The target is a bacterial KTSC domain-containing protein, and the sequence used here may represent just one domain of it.

Target sequence: MTTHDFIAELRRAPDKSLLFVNADDDTIHVGYHLTEIKAATFDTVDCGGEKNRWNETIMQLWVPDNETSETFMTAGKFLSIYEKVGSMIDVDPAAEVRFEYGDENFFPSNYHVDSITEKIDALRAELRPPQTTCKARDRRAAGASCCC

The site is mostly loops, many of them acidic: Ala23 through Thr27, Val30, Glu70 through Phe72, Glu104, Asn105, Lys119 and Asp121. Strand residues Ser17, Leu19 and Ala122 complete it.

The starting design is a 90-residue minibinder: MKEFLKEAFKGFDPKVNEKSNGTLVRFYLRGTEFYIKVRPAYLKEKDKDGFEVRVSGPLPNGSIAERTFETDDKEEAVRLAKEIAEEFLQ

In silico complex, binder last:
Amino acid sequence: MTTHDFIAELRRAPDKSLLFVNADDDTIHVGYHLTEIKAATFDTVDCGGEKNRWNETIMQLWVPDNETSETFMTAGKFLSIYEKVGSMIDVDPAAEVRFEYGDENFFPSNYHVDSITEKIDALRAELRPPQTTCKARDRRAAGASCCC
Amino acid sequence: MKEFLKEAFKGFDPKVNEKSNGTLVRFYLRGTEFYIKVRPAYLKEKDKDGFEVRVSGPLPNGSIAERTFETDDKEEAVRLAKEIAEEFLQ
Repeated sequence: MTTHDFIAELRRAPDKSLLFVNADDDTIHVGYHLTEIKAATFDTVDCGGEKNRWNETIMQLWVPDNETSETFMTAGKFLSIYEKVGSMIDVDPAAEVRFEYGDENFFPSNYHVDSITEKIDALRAELRPPQTTCKARDRRAAGASCCC
Repeated sequence: MKEFLKEAFKGFDPKVNEKSNGTLVRFYLRGTEFYIKVRPAYLKEKDKDGFEVRVSGPLPNGSIAERTFETDDKEEAVRLAKEIAEEFLQ
């Protein structure tokens, strides 16, 4: 999911609670904070010797040990934090959005957003762990050499 | 735990799903959809095994609330979960 598309979904329902869920229907803990937004650039070489360069928007979520909030932040509150950051750094709206998070139910990772489901009172962002691929293997349909 | 929770939430239109890390119950209280998740937990203050229970659902203003508690008693888990859901409706 691109950063633009994620933000557009939030703009459609600013008053709804924003929940992040995994495949086991665990939620990121109530009272999570958006603590950092990273405009990341990856400059890489794969096993086939091909250079790759792309951007990602990495949003860090965190829950204080002494957190007392019992309600999830709204999509509108999340947007206000995001828009403030957008005035301070160059976020690429075409970049994939990722969520950096970990707890007892979420292995620490930069999660993909698989989908957003709209409920009556909530937006549910479905988080999935990253999977590894071989770019050289994927290029074989385009005639690239295999690195393995 | 699945069969226990099905019986305990009888009359609340329960849907009980076992997950890799616990048991999820969706139930209705006066037409409002609530969720609880019960998972095994070590209770540090009691130095014994028990449960972590997360209760979530909407407040009257539409915000989604969530409260977590720990217990070593599955009957108390159900009782407190229902009390918290009632509290959220107020």

Each design makes one edit to the incumbent, the best design so far. All structures and binding effects described here are computed estimates, which only experiments could confirm.

## Design 1: E66K

Glu66, on binder strand 6, hydrogen-bonds to the target's Thr27, rests against Val30 and Phe72, and pairs backbones with Glu70. What does lysine do here?

Result: E66K is expected to hurt badly, and the start remains the incumbent. The complex can no longer be modelled reliably. Lysine cannot accept a hydrogen bond as glutamate does, which may matter more than the site's overall acidity.

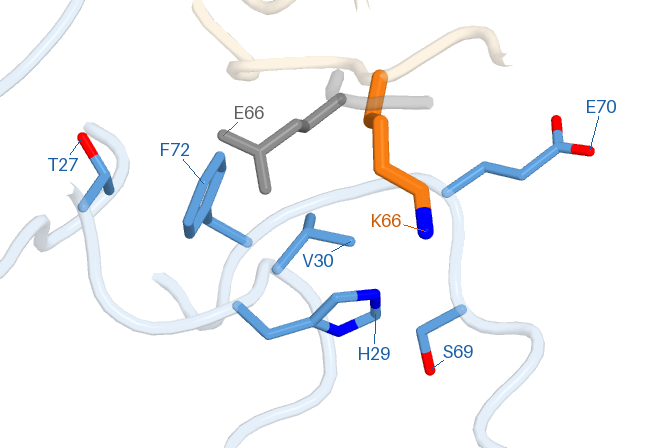
E66K near target Thr27, Val30, Glu70 and Phe72, with the old side chain gray, the new one orange and target residues blue. Dashes in these pictures mark polar contacts in a single prediction; the description keeps to bonds found in a majority of the models.

## Design 2: N17E

The binder's Asn17, on strand 1, has no consistent contact with the target. How does glutamate compare?

Result: This is a better predicted binder and becomes the incumbent. Glu17 lies near the target's Asp25, a pairing of like charges that would normally be unfavorable, so the contacts do not explain the gain.

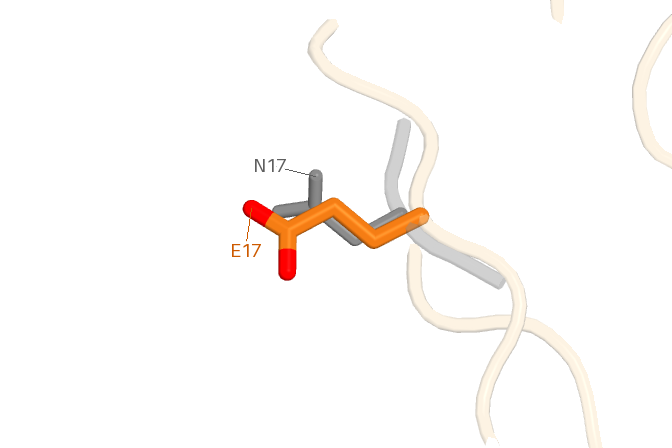
N17E, with no target residue near enough to draw.

## Design 3: S56T

Ser56, on binder strand 5, makes no lasting target contact. Does threonine's extra methyl group matter?

Result: The edit is expected to help, and it joins N17E in the incumbent. Thr56 also stays clear of the target. Beta-branched residues suit strands, so it may steady the binder's own sheet.

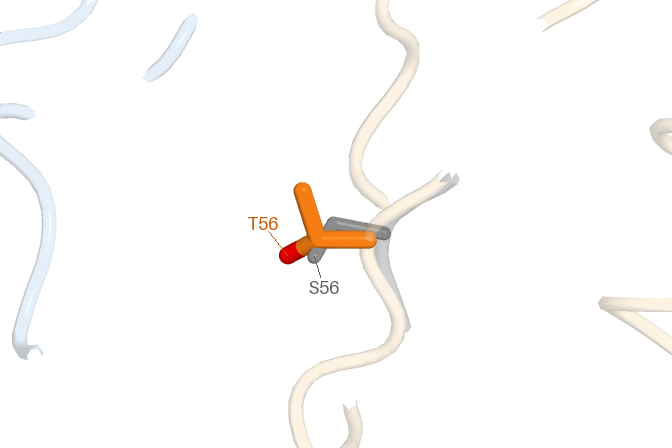
S56T, shown without target residues because none lies close enough.

## Design 4: A65L

Ala65, on binder strand 6, only grazes the target's Glu70 and Thr71. What happens with leucine?

Result: A65L gives a much poorer predicted binder and is dropped. Leu65 packs against both residues, while the binder's Glu33 and Tyr35 gain a salt bridge and a hydrogen bond, respectively, to target Lys119. Despite the added contacts, the bulk may disturb the neighboring backbone pairing.

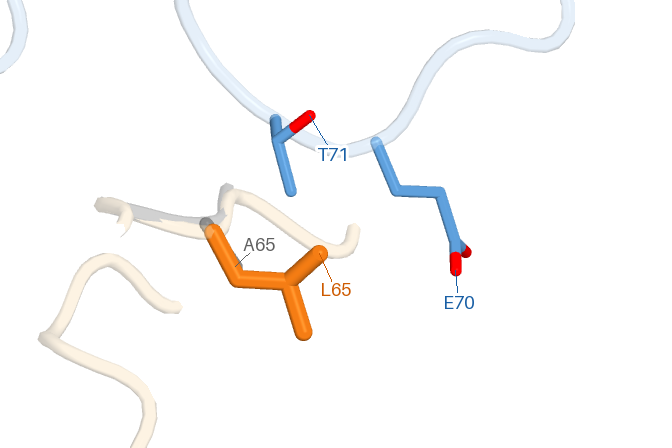
A65L beside the target's Glu70 and Thr71.

## Design 5: R54N

In the incumbent, Arg54 on binder strand 5 lightly brushes the target's Asp26, Thr27 and Asn105. How does the shorter, neutral asparagine fare?

Result: It is expected to hurt, so Arg54 stays. Asn54 just reaches target His29, and the binder's Glu66 adds a hydrogen bond to the backbone of target Val30. A positive charge near the acidic loop is probably useful even without tight contact.

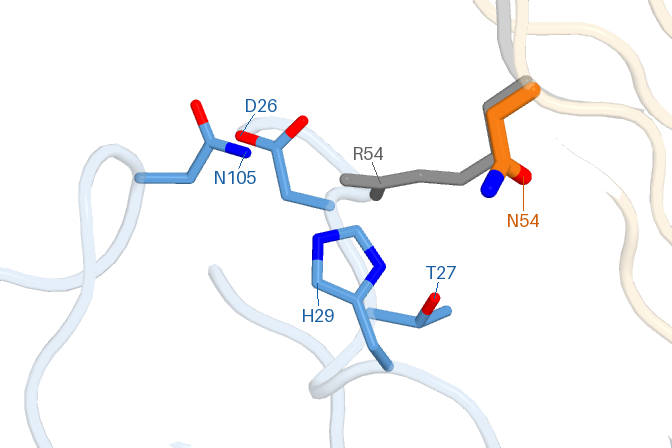
R54N among target Asp26, Thr27, His29 and Asn105.

## Design 6: R67H

Arg67, on binder strand 6, lies against the target's Glu70 and forms a salt bridge with it. What is the effect of histidine?

Result: The variant is a poorer predicted binder and is set aside. His67 keeps no stable target contact, though the binder's Arg39 gains a salt bridge to target Asp26. Shorter and mostly uncharged, histidine likely cannot replace the ion pair with Glu70.

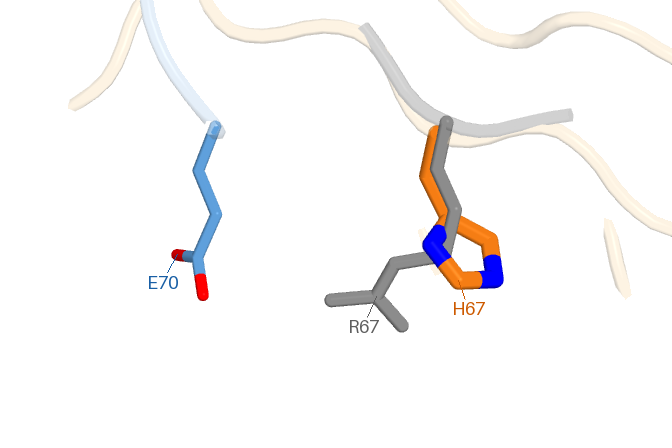
R67H with the target's Glu70.

## Design 7: K19E

Lys19, on binder strand 1, packs against the target's Asp24 and forms a salt bridge with Asp25. What follows from reversing its charge?

Result: The reversal is expected to hurt, and Lys19 is kept. Glu19 puts a negative charge near Asp25, plausibly turning attraction into repulsion. Elsewhere, binder Arg39 pairs with target Asp26 and binder Glu52 is no longer close to target Glu104, but neither change makes up the loss.

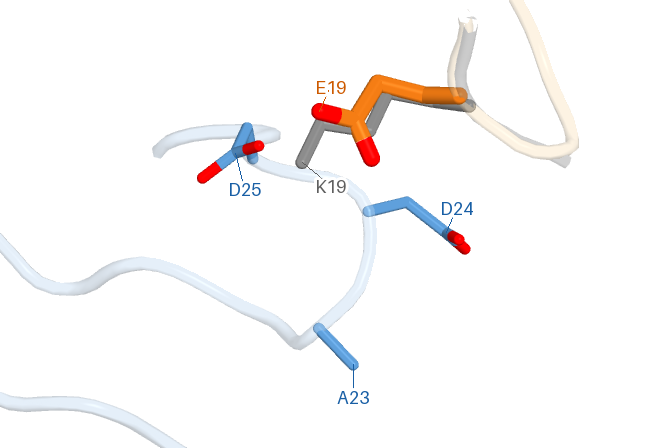
K19E next to target Ala23, Asp24 and Asp25.

## Design 8: G62I

Gly62, on binder strand 6, has only glancing contact with the target's Ser17 and Asp121. What does isoleucine change?

Result: G62I is a far poorer predicted binder and is discarded. No dependable bound arrangement emerges. There may be no room for a branched side chain, or the backbone may need a shape that glycine adopts most easily.

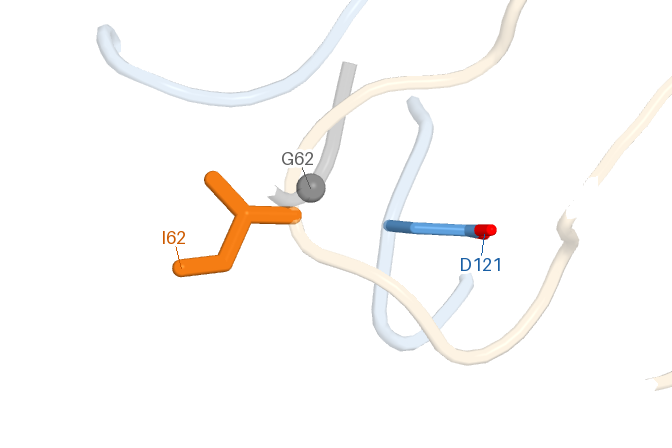
G62I near the target's Asp121.

## Design 9: A65P

The binder's Ala65 sits at the edge of contact with target Glu70 and Thr71. How does proline perform there?

Result: Proline is expected to hurt severely, so the incumbent stands. The binder's placement becomes uncertain. Proline lacks a backbone NH and constrains the chain, which could distort the strand between binder Ile64 and Glu66, both of which pair with the target's backbone.

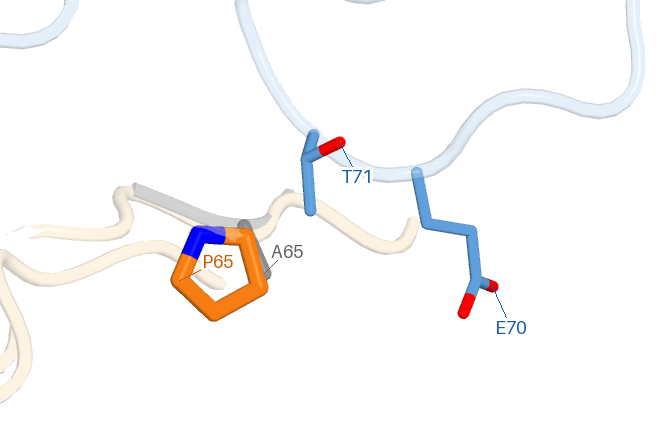
A65P laid onto the earlier design's pose, with target Glu70 and Thr71.

## Design 10: P58N

Pro58, on binder strand 5, makes faint contact with the target's Asp121. What comes of asparagine, which can donate hydrogen bonds?

Result: This design is a much poorer predicted binder, and Pro58 remains. Asn58 packs and hydrogen-bonds with Asp121, and binder Phe88 meets target Glu70. However, the binder's Lys19 and Leu24 lose their contacts with target Asp25, and its Ile64 leaves Asp121. Proline's rigidity may help hold the wider interface in position.

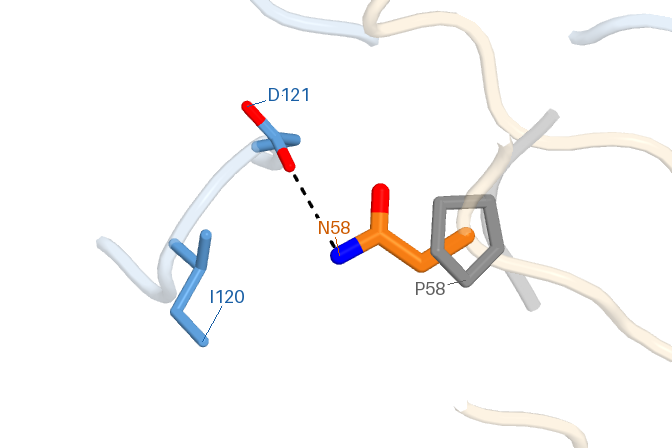
P58N beside target Ile120 and Asp121.

## Design 11: A65R

The binder's Ala65 scarcely touches target Thr71 and the acidic Glu70. What does a positively charged arginine do?

Result: A65R is expected to hurt greatly and is not adopted. Arg65 packs against both residues and forms a salt bridge with Glu70, but binder Ser63 loses its contact with Thr71. As with leucine, the extra volume may upset the fit of the strand.

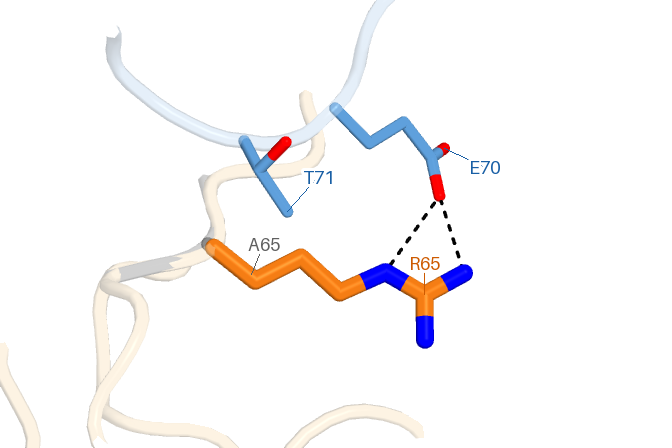
A65R with target Glu70 and Thr71.

## Design 12: A65V

Valine is compact and common in strands. How does it compare with the binder's Ala65, which just skims target Glu70 and Thr71?

Result: Valine makes a far poorer predicted binder, so Ala65 stays. Val65 presses against both residues and binder Arg39 gains a salt bridge to target Glu104, but binder Ser63 again loses Thr71. Even a modest increase in size seems too much here.

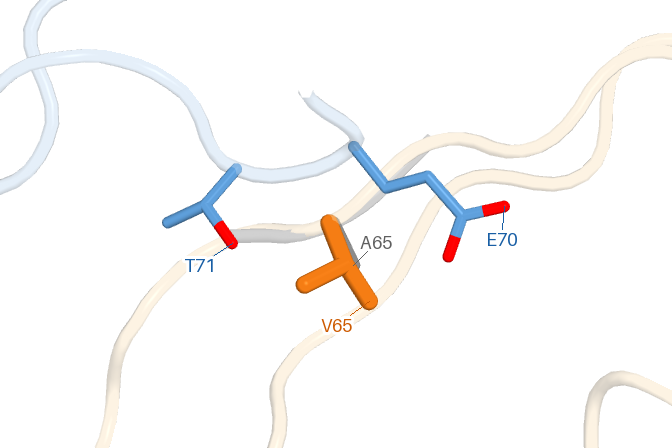
A65V alongside the target's Glu70 and Thr71.

## Design 13: R39E

In the incumbent, Arg39 on binder strand 3 hydrogen-bonds to the target's Asn105. What happens if it becomes glutamate?

Result: The edit is expected to hurt and is left behind. The hydrogen bond disappears, and Glu39 sits near the target's Asp26. Both the lost bond and repulsion between the acids probably contribute.

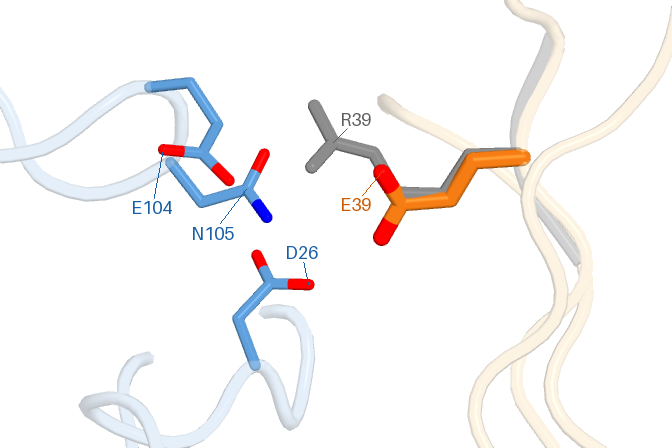
R39E near target Asp26, Glu104 and Asn105.

## Design 14: E52V

Glu52, on binder strand 5, lies close to the target's Glu104, which shares its charge. What is the effect of valine?

Result: E52V is a better predicted binder and becomes the incumbent, retaining N17E and S56T. Val52 has no regular target contact, and the salt bridge to target Asp25 passes from binder Lys19 to Arg54. Relief of repulsion is a likely reason, perhaps aided by valine's preference for strands.

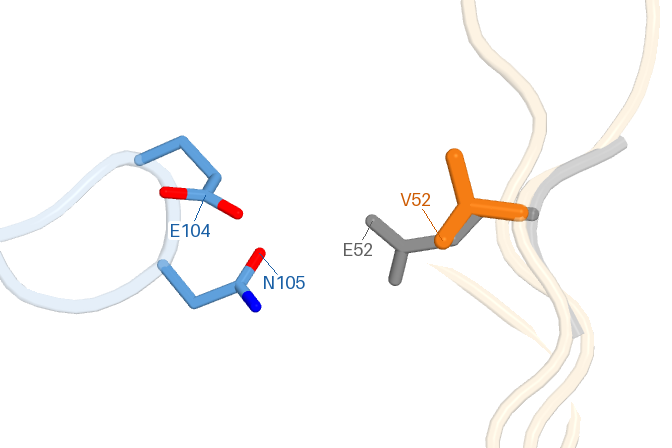
E52V with the target's Glu104 and Asn105.

## Design 15: E66S

The binder's Glu66 still hydrogen-bonds to target Thr27, packs against Val30 and Phe72, and pairs with Glu70's backbone. How does a small polar serine fare?

Result: Serine is expected to hurt, and the incumbent is unchanged. Ser66 keeps the packing and backbone pairing but loses the bond to Thr27, probably for lack of reach. Binder Arg54 also releases target Asp25, which regains its salt bridge with Lys19 and again lies near Glu17.

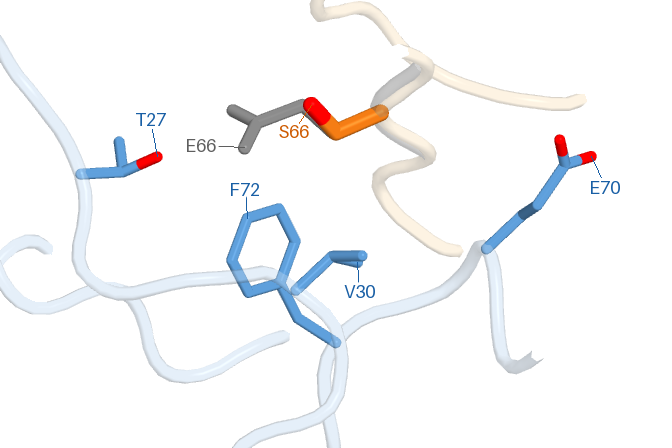
E66S among target Thr27, Val30, Glu70 and Phe72.

## Design 16: E66D

Aspartate has the same charge as the binder's Glu66 but is one carbon shorter. How does it do among target Thr27, Val30, Glu70 and Phe72, which Glu66 contacts?

Result: E66D is a much poorer predicted binder, so Glu66 stays. Packing and backbone pairing survive, but the Thr27 hydrogen bond does not, suggesting that charge without reach is insufficient. The contacts leave open why aspartate fares worse than serine, though it is generally less suited to strands.

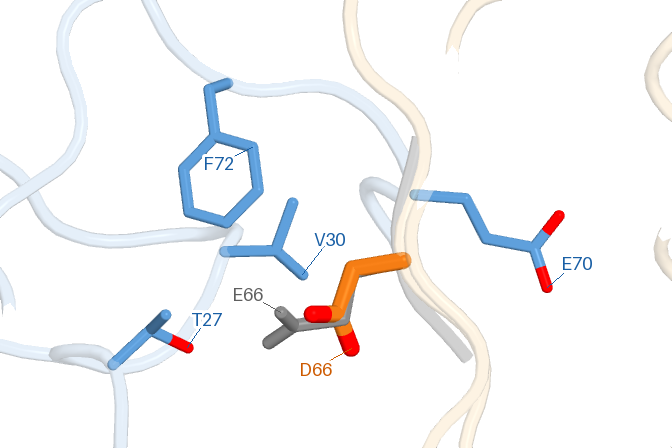
E66D with target Thr27, Val30, Glu70 and Phe72.

## Design 17: E66F

Besides bonding to target Thr27 and Glu70, the binder's Glu66 lies against the hydrophobic Val30 and Phe72. What does phenylalanine do in its place?

Result: Phenylalanine is expected to hurt substantially and is not kept. The prediction finds no trustworthy position for the binder. The ring cannot replace the hydrogen bond to Thr27 and may also crowd the space.

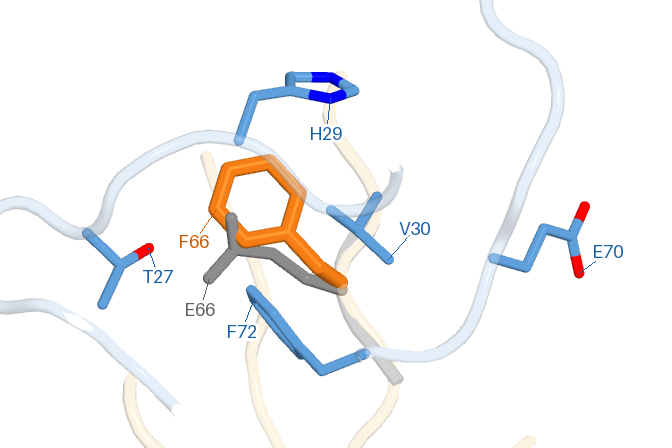
E66F near target Thr27, His29, Val30, Glu70 and Phe72.

## What the target wants

The best design overall is Design 14, carrying N17E+E52V+S56T. It is a far better predicted binder than the start, and its interface is modelled with confidence.

Final sequence: MKEFLKEAFKGFDPKVEEKSNGTLVRFYLRGTEFYIKVRPAYLKEKDKDGFVVRVTGPLPNGSIAERTFETDDKEEAVRLAKEIAEEFLQ

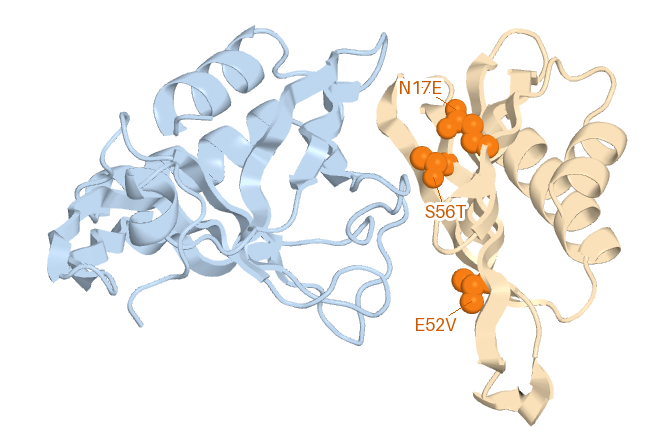
The final complex, with the target pale blue, the binder pale orange and side chains that differ from the start as orange spheres.

The predictions favor a closely fitted binder strand 6. Its Ile64, never edited, pairs backbones with target Phe72 and nestles against Ser17, Leu19, Phe72, Asp121 and Ala122. Binder position 66 does best with glutamate, long enough to hydrogen-bond to target Thr27, and position 67 with arginine, which pairs with target Glu70. Gly62 and Ala65 are best left small and Pro58 kept, since extra contacts at 58 and 65 come with much weaker predicted binding.

Facing the target's Asp24 to Asp26 loop and Asn105, the predictions favor the binder's positively charged Lys19, Arg39 and Arg54. Its Ser20, Asn21 and Lys37 add polar bonds to that loop, although they were not tested.

At the margins, the predictions favor valine at binder position 52, threonine at 56 and, for unclear reasons, glutamate at 17. They disfavor acids at 19, 39 and 52, bulk at 62 and 65, proline at 65, and every tested replacement for Glu66.